User: The target is a divalent cation tolerance protein from Actinomycetes. The site mixes aromatic rings and prolines with acidic side chains, so a nanobody has to cover nonpolar surface while leaving charged groups with partners or water.

Target: MDTEVVEVVVTGPDAGWLAGYTRTLVEERLAACGHQLTAIRSVYRWEGAVHDDPEARVALHTRRSLVPALVARTRELHPYDVPCVLAVPVVGGDPDYLRWVLTETREPETREPETREPETGDP

Starting nanobody: QLQLVESGGGLVQAGGSLRLSCTASGSTSLVGWFRQGPGKEREFVAYISKKGDITAYADSVKGRFTISRDNAKNTLYLQMNSLKSEDTAVYYCAASAYGGPGGLVWGKGTRVTVSS

Backbone model:
């Protein structure tokens, strides 16, 4: 089965923009790293035509639980209305690398600390 | 049809300043400025989010250029200070293709020439 790590592929209109985007995600711990490729060629259909545009692409490594937050943040940062942001499961890898990805990314926020003591009053 | 009209380009000495403007006809999502220098590919200069609260800049212009927007006027601005000869380029305003997965819509551009 899959690890807790995913590869998230993002494309953008320009290598410079994409580098800044990647830096932001790493600083915010939404991704542990990004591996950027430049000078990609994107061929796609839209509005009844085939387009052929130069773009750049990054592969981000992060934890599966952060994919919804990463997608939401990408929609805030990305110049496209319908950005390419796709998570691909990582089925295995170097255990130290996988552990490092989890160490450098946020834990899910949904687990509140459950230890709570009424602090008012003096028994 | 979406139309983007840039203005404000010109000839300026190194160390000088220019302010570029871009006005879009109709409803669109203005996103930023790109430039194309002689014999080069078009490159990113500055980006601004739809709300205007998030900006990003190419490293080569950081600290010298400021992007802003006026959504009521459907206008995007680029304040360019401390201009260098390597800033010589045609500057293009960009808008996102409405509802699309990629592609930017470009204006005709405005030429900026920085003389040494």
């Amino acid at each position: 089965m899959d690890t807790e790590v995913v590869e998230v592929v993002v494309t953008g209109p320009d290598a410079g923009w994409l580098a800044g985007y990647t830096r932001t995600l790493v600083e915010e711990r939404l991704a542990a790293c990004g591996h950027q490729l430049t000078a990609i060629r994107s061929v796609y259909r839209w509005e009844g035509a085939v387009h052929d545009d130069p773009e750049a692409r990054v592969a981000l490594h992060t934890r599966r639980s952060l994919v919804p937050a990463l997608v939401a943040r990408t929609r805030e940062l990305h110049p496209y209305d319908v950005p390419c942001v796709l998570a691909v499961p990582v089925v295995g890898g170097d255990p130290d690398y996988l552990r490092w990805v989890l160490t450098e990314t946020r834990e899910p926020e949904t687990r509140e600390p459950e230890t709570r003591e009424p602090e008012t009053g003096d028994p | 049809q979406l139309q983007l009209v840039e203005s404000g380009g010109g000839l300026v000495q190194a160390g000088g300043s220019l302010r570029l403007s871009c006005t879009a006809s109709g409803s669109t999502s203005l996103v930023g400025w790109f430039r194309q220098g002689p014999g080069k590919e078009r490159e990113f200069v500055a980006y601004i989010s739809k709300k205007g609260d998030i900006t990003a800049y190419a490293d080569s212009v950081k600290g010298r250029f400021t992007i802003s927007r006026d959504n009521a006027k459907n206008t995007l601005y680029l304040q360019m200070n401390s201009l260098k000869s390597e800033d010589t380029a045609v500057y293009y305003c960009a808008a996102s293709a409405y509802g699309g997965p990629g592609g930017l819509v470009w204006g005709k551009g405005t030429r900026v020439t920085v003389s040494s």

How should I read the comparisons?

Advisor: Every structure and outcome here is computed, and none is measured. Each mutant is compared with the parent sequence, the best design up to that point. Mutations are always in the nanobody, and numbering runs sequentially along each chain, without an antibody scheme.

User: What does L104A, late in the CDR3 loop, do?

Advisor: L104A ranks far worse. Leucine rests against the target's P13 and Y80, and with alanine the nanobody cannot be placed reliably. A methyl group is probably too short to reach those rings.

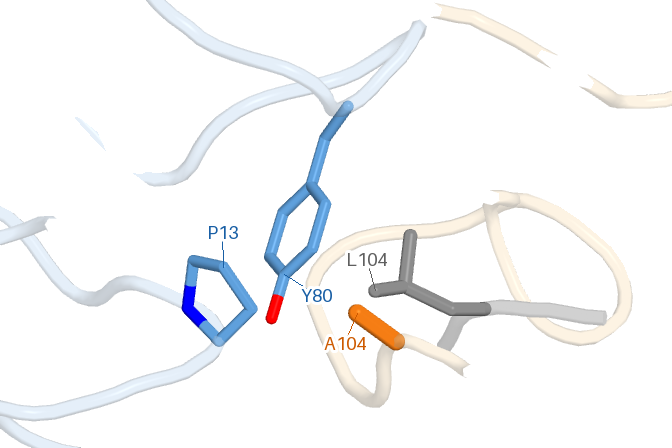
L104A beside target P13 and Y80, with the old side chain gray, the new one orange and target residues blue. Here and below, any dashes link polar atoms that lie close in one sampled model; some don't hold up in repeat predictions, and the text doesn't count them.

User: And G100I, in the middle of that loop?

Advisor: G100I scores far below the parent sequence. The glycine backbone hydrogen-bonds to the backbone of target V82, whereas the mutant has no dependable binding geometry. Isoleucine branches close to the main chain, which may hinder that pairing.

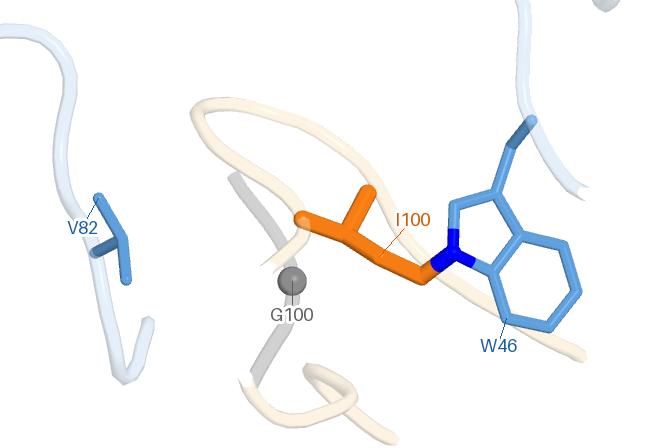
G100I with target W46 and V82.

User: What about Y98F together with P101A?

Advisor: The pair is computed to be strongly unfavorable. Y98 only grazes target W46 and D81, while P101 lies against target Y44 and W46. The mutant's placement is uncertain. Losing proline's rigid ring is a plausible cause, but neither mutation is isolated.

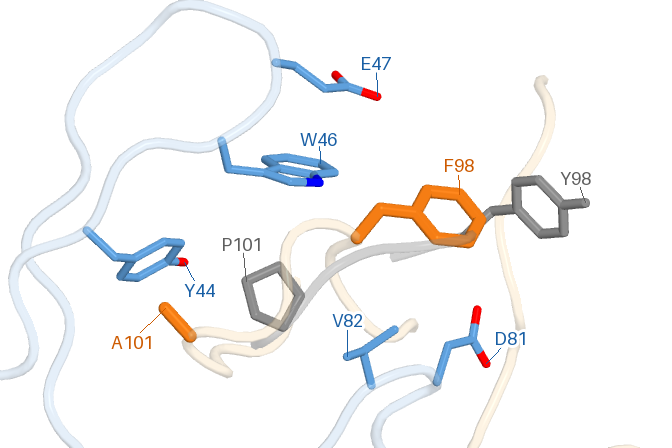
Y98F and P101A near target Y44, W46 and D81.

User: How does G102E with L104I fare?

Advisor: This mutant ranks far worse, with no trustworthy complex. In the parent sequence, G102 skims target Y44 and Y80, and L104 meets target P13 and Y80. Glutamate may suit an acidic site poorly, or isoleucine may have the wrong shape; the effects cannot be separated.

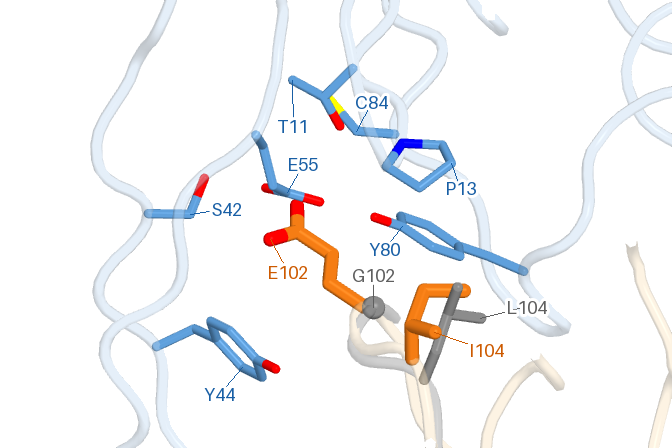
G102E and L104I among target residues including P13, Y44, E55 and Y80.

User: What happens with G99W?

Advisor: The modelled interaction gets much weaker. G99 hydrogen-bonds through its backbone to target D81, and tryptophan leaves the docking unresolved. The loop may need glycine's small size or flexibility here.

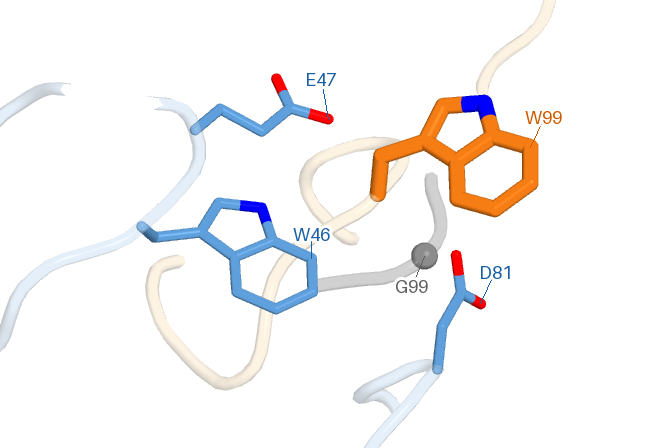
G99W with target W46, E47 and D81.

User: And P101L?

Advisor: P101L is predicted to be very harmful. Proline nestles against target Y44 and W46, but leucine yields no reliable arrangement. Being nonpolar seems insufficient, perhaps because proline also sets the bend of the loop.

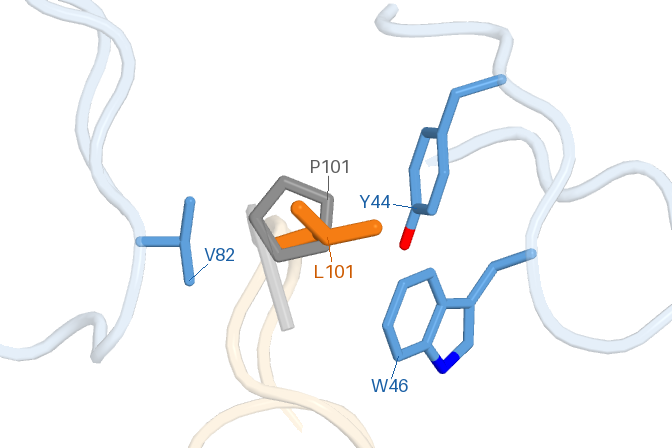
P101L with target Y44, W46 and V82.

User: Suppose Y47W, at the edge of CDR2, accompanies P101W?

Advisor: That combination scores below the parent sequence. Y47 contacts target W17, L77 and P79 and hydrogen-bonds to the L77 backbone, while P101 meets target Y44 and W46. With both tryptophans, the binding mode is unclear. Either bulky ring could be responsible.

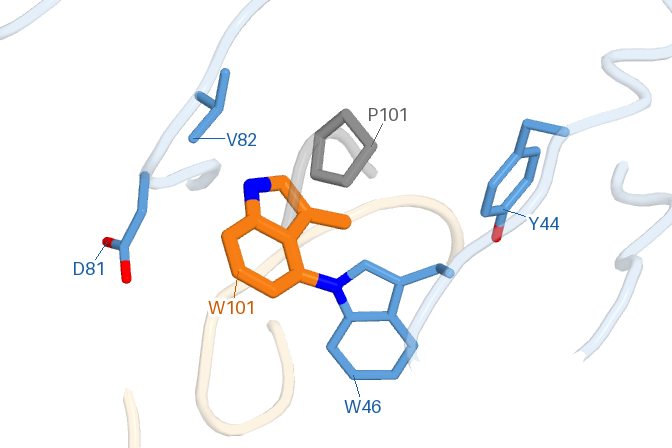
P101W with target Y44, W46, D81 and V82.

User: What does G100R do?

Advisor: G100R ranks far better and joins the parent sequence. Arginine keeps the backbone pairing with target V82. It also hydrogen-bonds to target Y44 and H51, lies along W46 and forms a salt bridge with the target's D53. Unlike isoleucine, it has an unbranched stem and a positive tip, which appear to suit this aromatic and acidic patch.

Elsewhere, the nanobody's F34 gains target P13 as L104 loses it, and its F44 leaves target G16. Y47 gives up target W17 but reaches H78 and hydrogen-bonds to the E76 backbone.

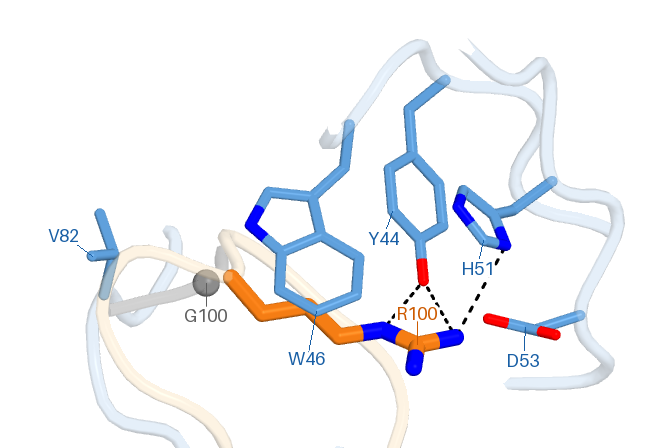
G100R with target Y44, W46, H51, D53 and V82.

User: With R100 present, how does P101L fare?

Advisor: P101L is again computed to be strongly unfavorable. Proline now touches target V82 as well as Y44 and W46, and the leucine mutant finds no convincing placement. Arginine apparently cannot compensate.

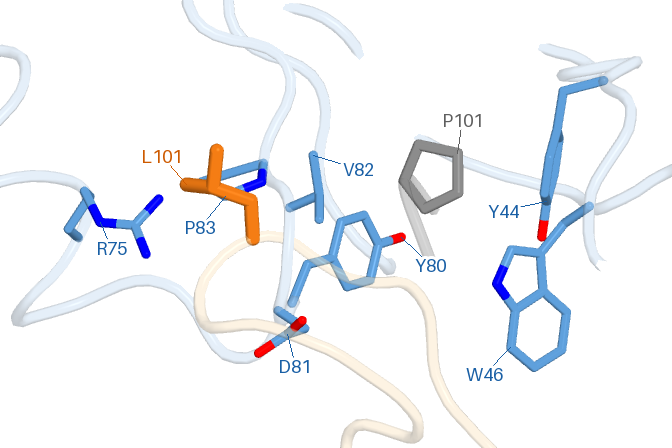
P101L laid onto the earlier design's pose, near target Y44, W46 and V82.

User: What about L104W?

Advisor: L104W scores far below the parent sequence. Leucine now sits against target P79 and Y80, while tryptophan gives no dependable complex. Its ring system is probably too large for the space.

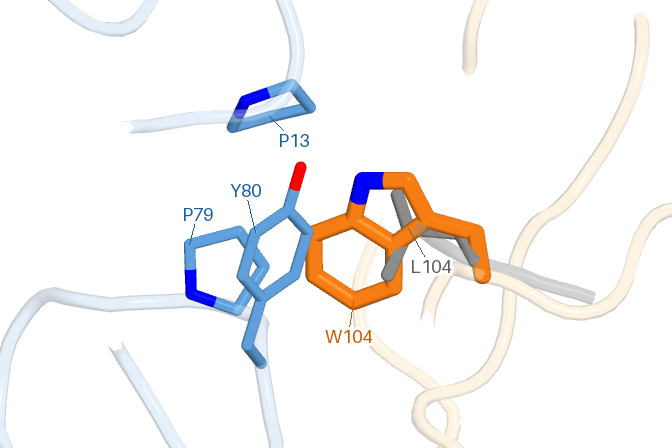
L104W laid onto the earlier design's pose, with target P13, P79 and Y80.

User: And L104A in this background?

Advisor: L104A is still predicted to be very harmful. Trimming the side chain that meets target P79 and Y80 leaves the docking uncertain. With smaller and larger residues both disfavored, this position seems to need a close fit.

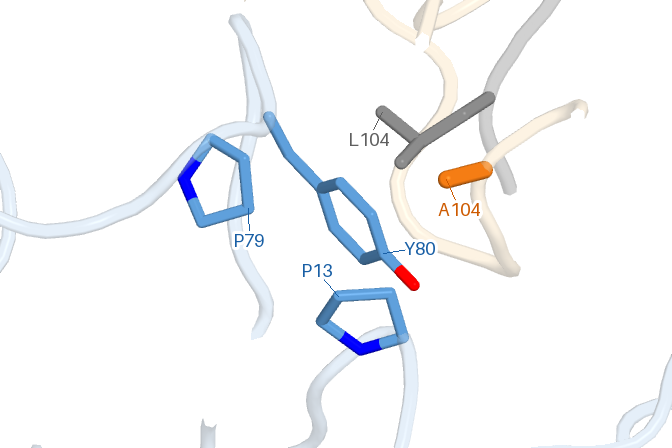
L104A with target P13, P79 and Y80.

User: What does A97L, early in CDR3, do?

Advisor: With A97L the modelled interaction gets stronger, and the mutation is carried forward. Both alanine and leucine contact target W46, so no new partner appears. The longer side chain plausibly covers more of that ring.

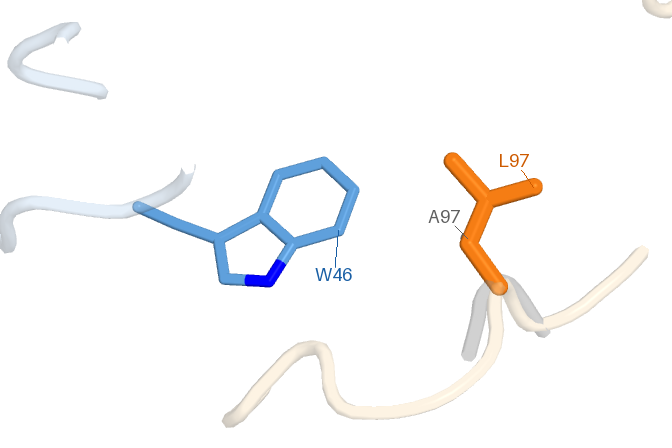
A97L with target W46.

User: How about I54V, in CDR2?

Advisor: I54V is predicted to be harmless, ranking about level with the parent sequence. Isoleucine leans on target E76, while valine only brushes R73, E76 and L77. That contact seems to contribute little, and I54 stays.

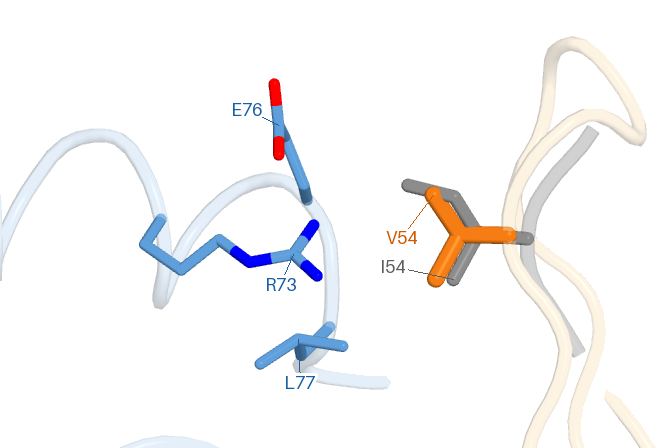
I54V with target R73, E76 and L77.

User: And Y98K?

Advisor: Y98K ranks about the same and is not adopted here. Either residue makes only glancing contact with target W46 and D81. Lysine forms no salt bridge in the model, which may be why its charge adds nothing evident.

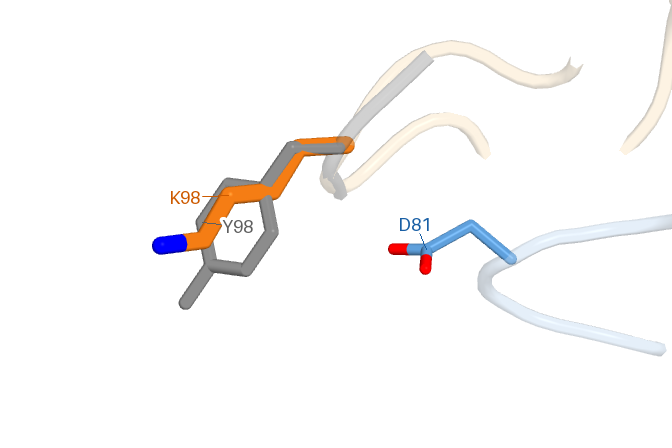
Y98K with target D81.

User: What happens with G103F?

Advisor: G103F ranks far worse. Glycine lies just within reach of target Y44, D53, E55 and Y80, and the mutant cannot be positioned with confidence. A phenyl ring may crowd this spot or distort the loop.

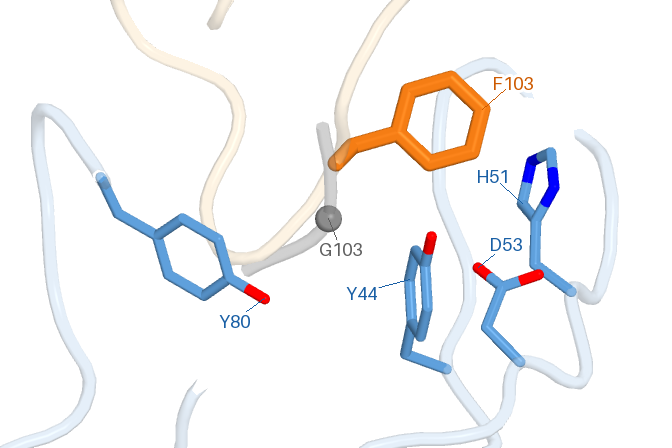
G103F with target Y44, H51, D53 and Y80.

User: What about Y47N combined with Y98K?

Advisor: The pair is computed to be favorable, and both enter the parent sequence. Y47 lies against target L77, H78 and P79 and hydrogen-bonds to the E76 backbone. Asparagine's compact amide instead hydrogen-bonds to target W17 and the L77 backbone, and the nanobody's F34 and F44 gain contact with target D14. K98 remains peripheral. Since Y98K alone is neutral, Y47N probably supplies the gain, though cooperation is possible.

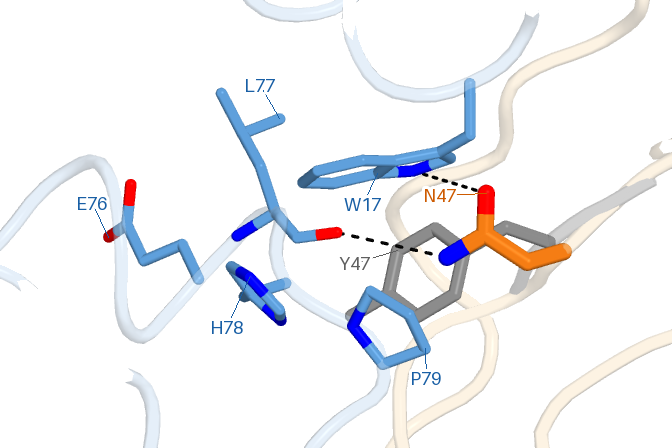
Y47N with target W17, E76, L77, H78 and P79.

User: How does I54L with R100Y compare?

Advisor: This mutant scores far below the parent sequence. Tyrosine retains hydrogen bonds to target Y44 and the V82 backbone and lies against Y44 and W46, but loses the H51 hydrogen bond and D53 salt bridge. L54 trades target E76 for faint contact with R73 and L77, and P101 slips off target Y44. Losing arginine's charged tip is the likelier cause, since position 54 tolerates valine, but neither mutation is isolated.

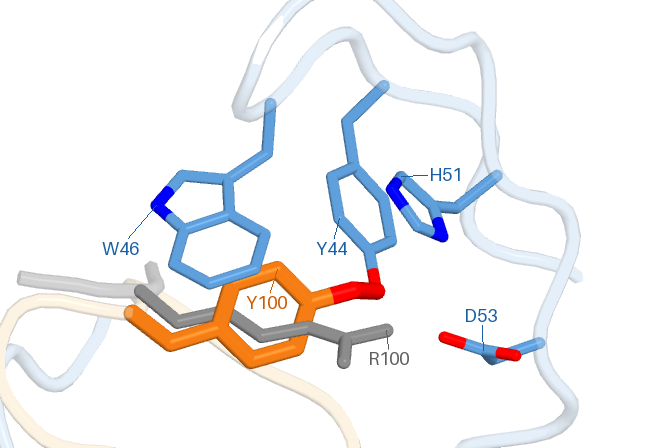
R100Y with target Y44, W46, H51 and D53.

User: And N47Q?

Advisor: With N47Q the modelled interaction gets weaker, so N47 stays. Glutamine keeps the hydrogen bonds to target W17 and L77 and adds contact with P79, while the G102 backbone gains a hydrogen bond to target Y44. However, the nanobody's F34 and F44 no longer press against target D14, and its K50 loses a salt bridge with target D81. The extra methylene may nudge the wider interface out of register.

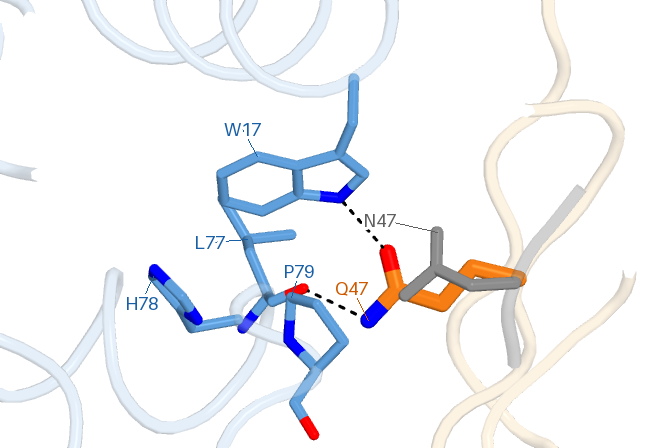
N47Q with target W17, L77, H78 and P79.

User: Which design ranks best overall?

Advisor: The nanobody carrying Y47N, A97L, Y98K and G100R ranks far better than the start, and its interface is predicted with confidence.

Its sequence is: QLQLVESGGGLVQAGGSLRLSCTASGSTSLVGWFRQGPGKEREFVANISKKGDITAYADSVKGRFTISRDNAKNTLYLQMNSLKSEDTAVYYCAASLKGRPGGLVWGKGTRVTVSS

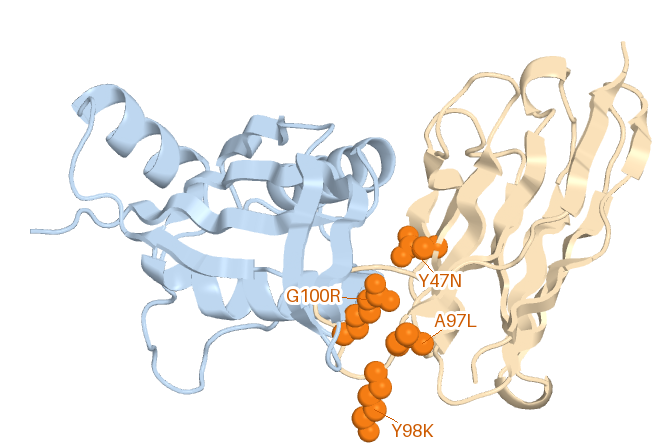
The whole final complex, with the target pale blue, the nanobody pale orange and side chains that differ from the start as orange spheres.

User: What does this target want from a binder?

Advisor: The predictions favor a CDR3 fitted closely around the target's Y44, W46 and Y80. Arginine at 100 is central, combining contact with target W46, hydrogen bonds and a salt bridge to target D53. Around it, they favor leucine at 97 against target W46, proline at 101 against target Y44, W46 and V82, and leucine at 104 against target P13, P79 and Y80.

Outside that loop, a short amide appears best at 47, bridging target W17 and the L77 backbone. The nanobody's V31, F34, F44 and K50 also line the interface, though no mutant tests them. Positions 54 and 98 look more forgiving, accepting valine and lysine respectively.

The predictions argue against bulky rings in place of the glycines at 99 and 103, isoleucine or probably tyrosine at 100, replacing proline 101, resizing leucine 104, and lengthening the amide at 47.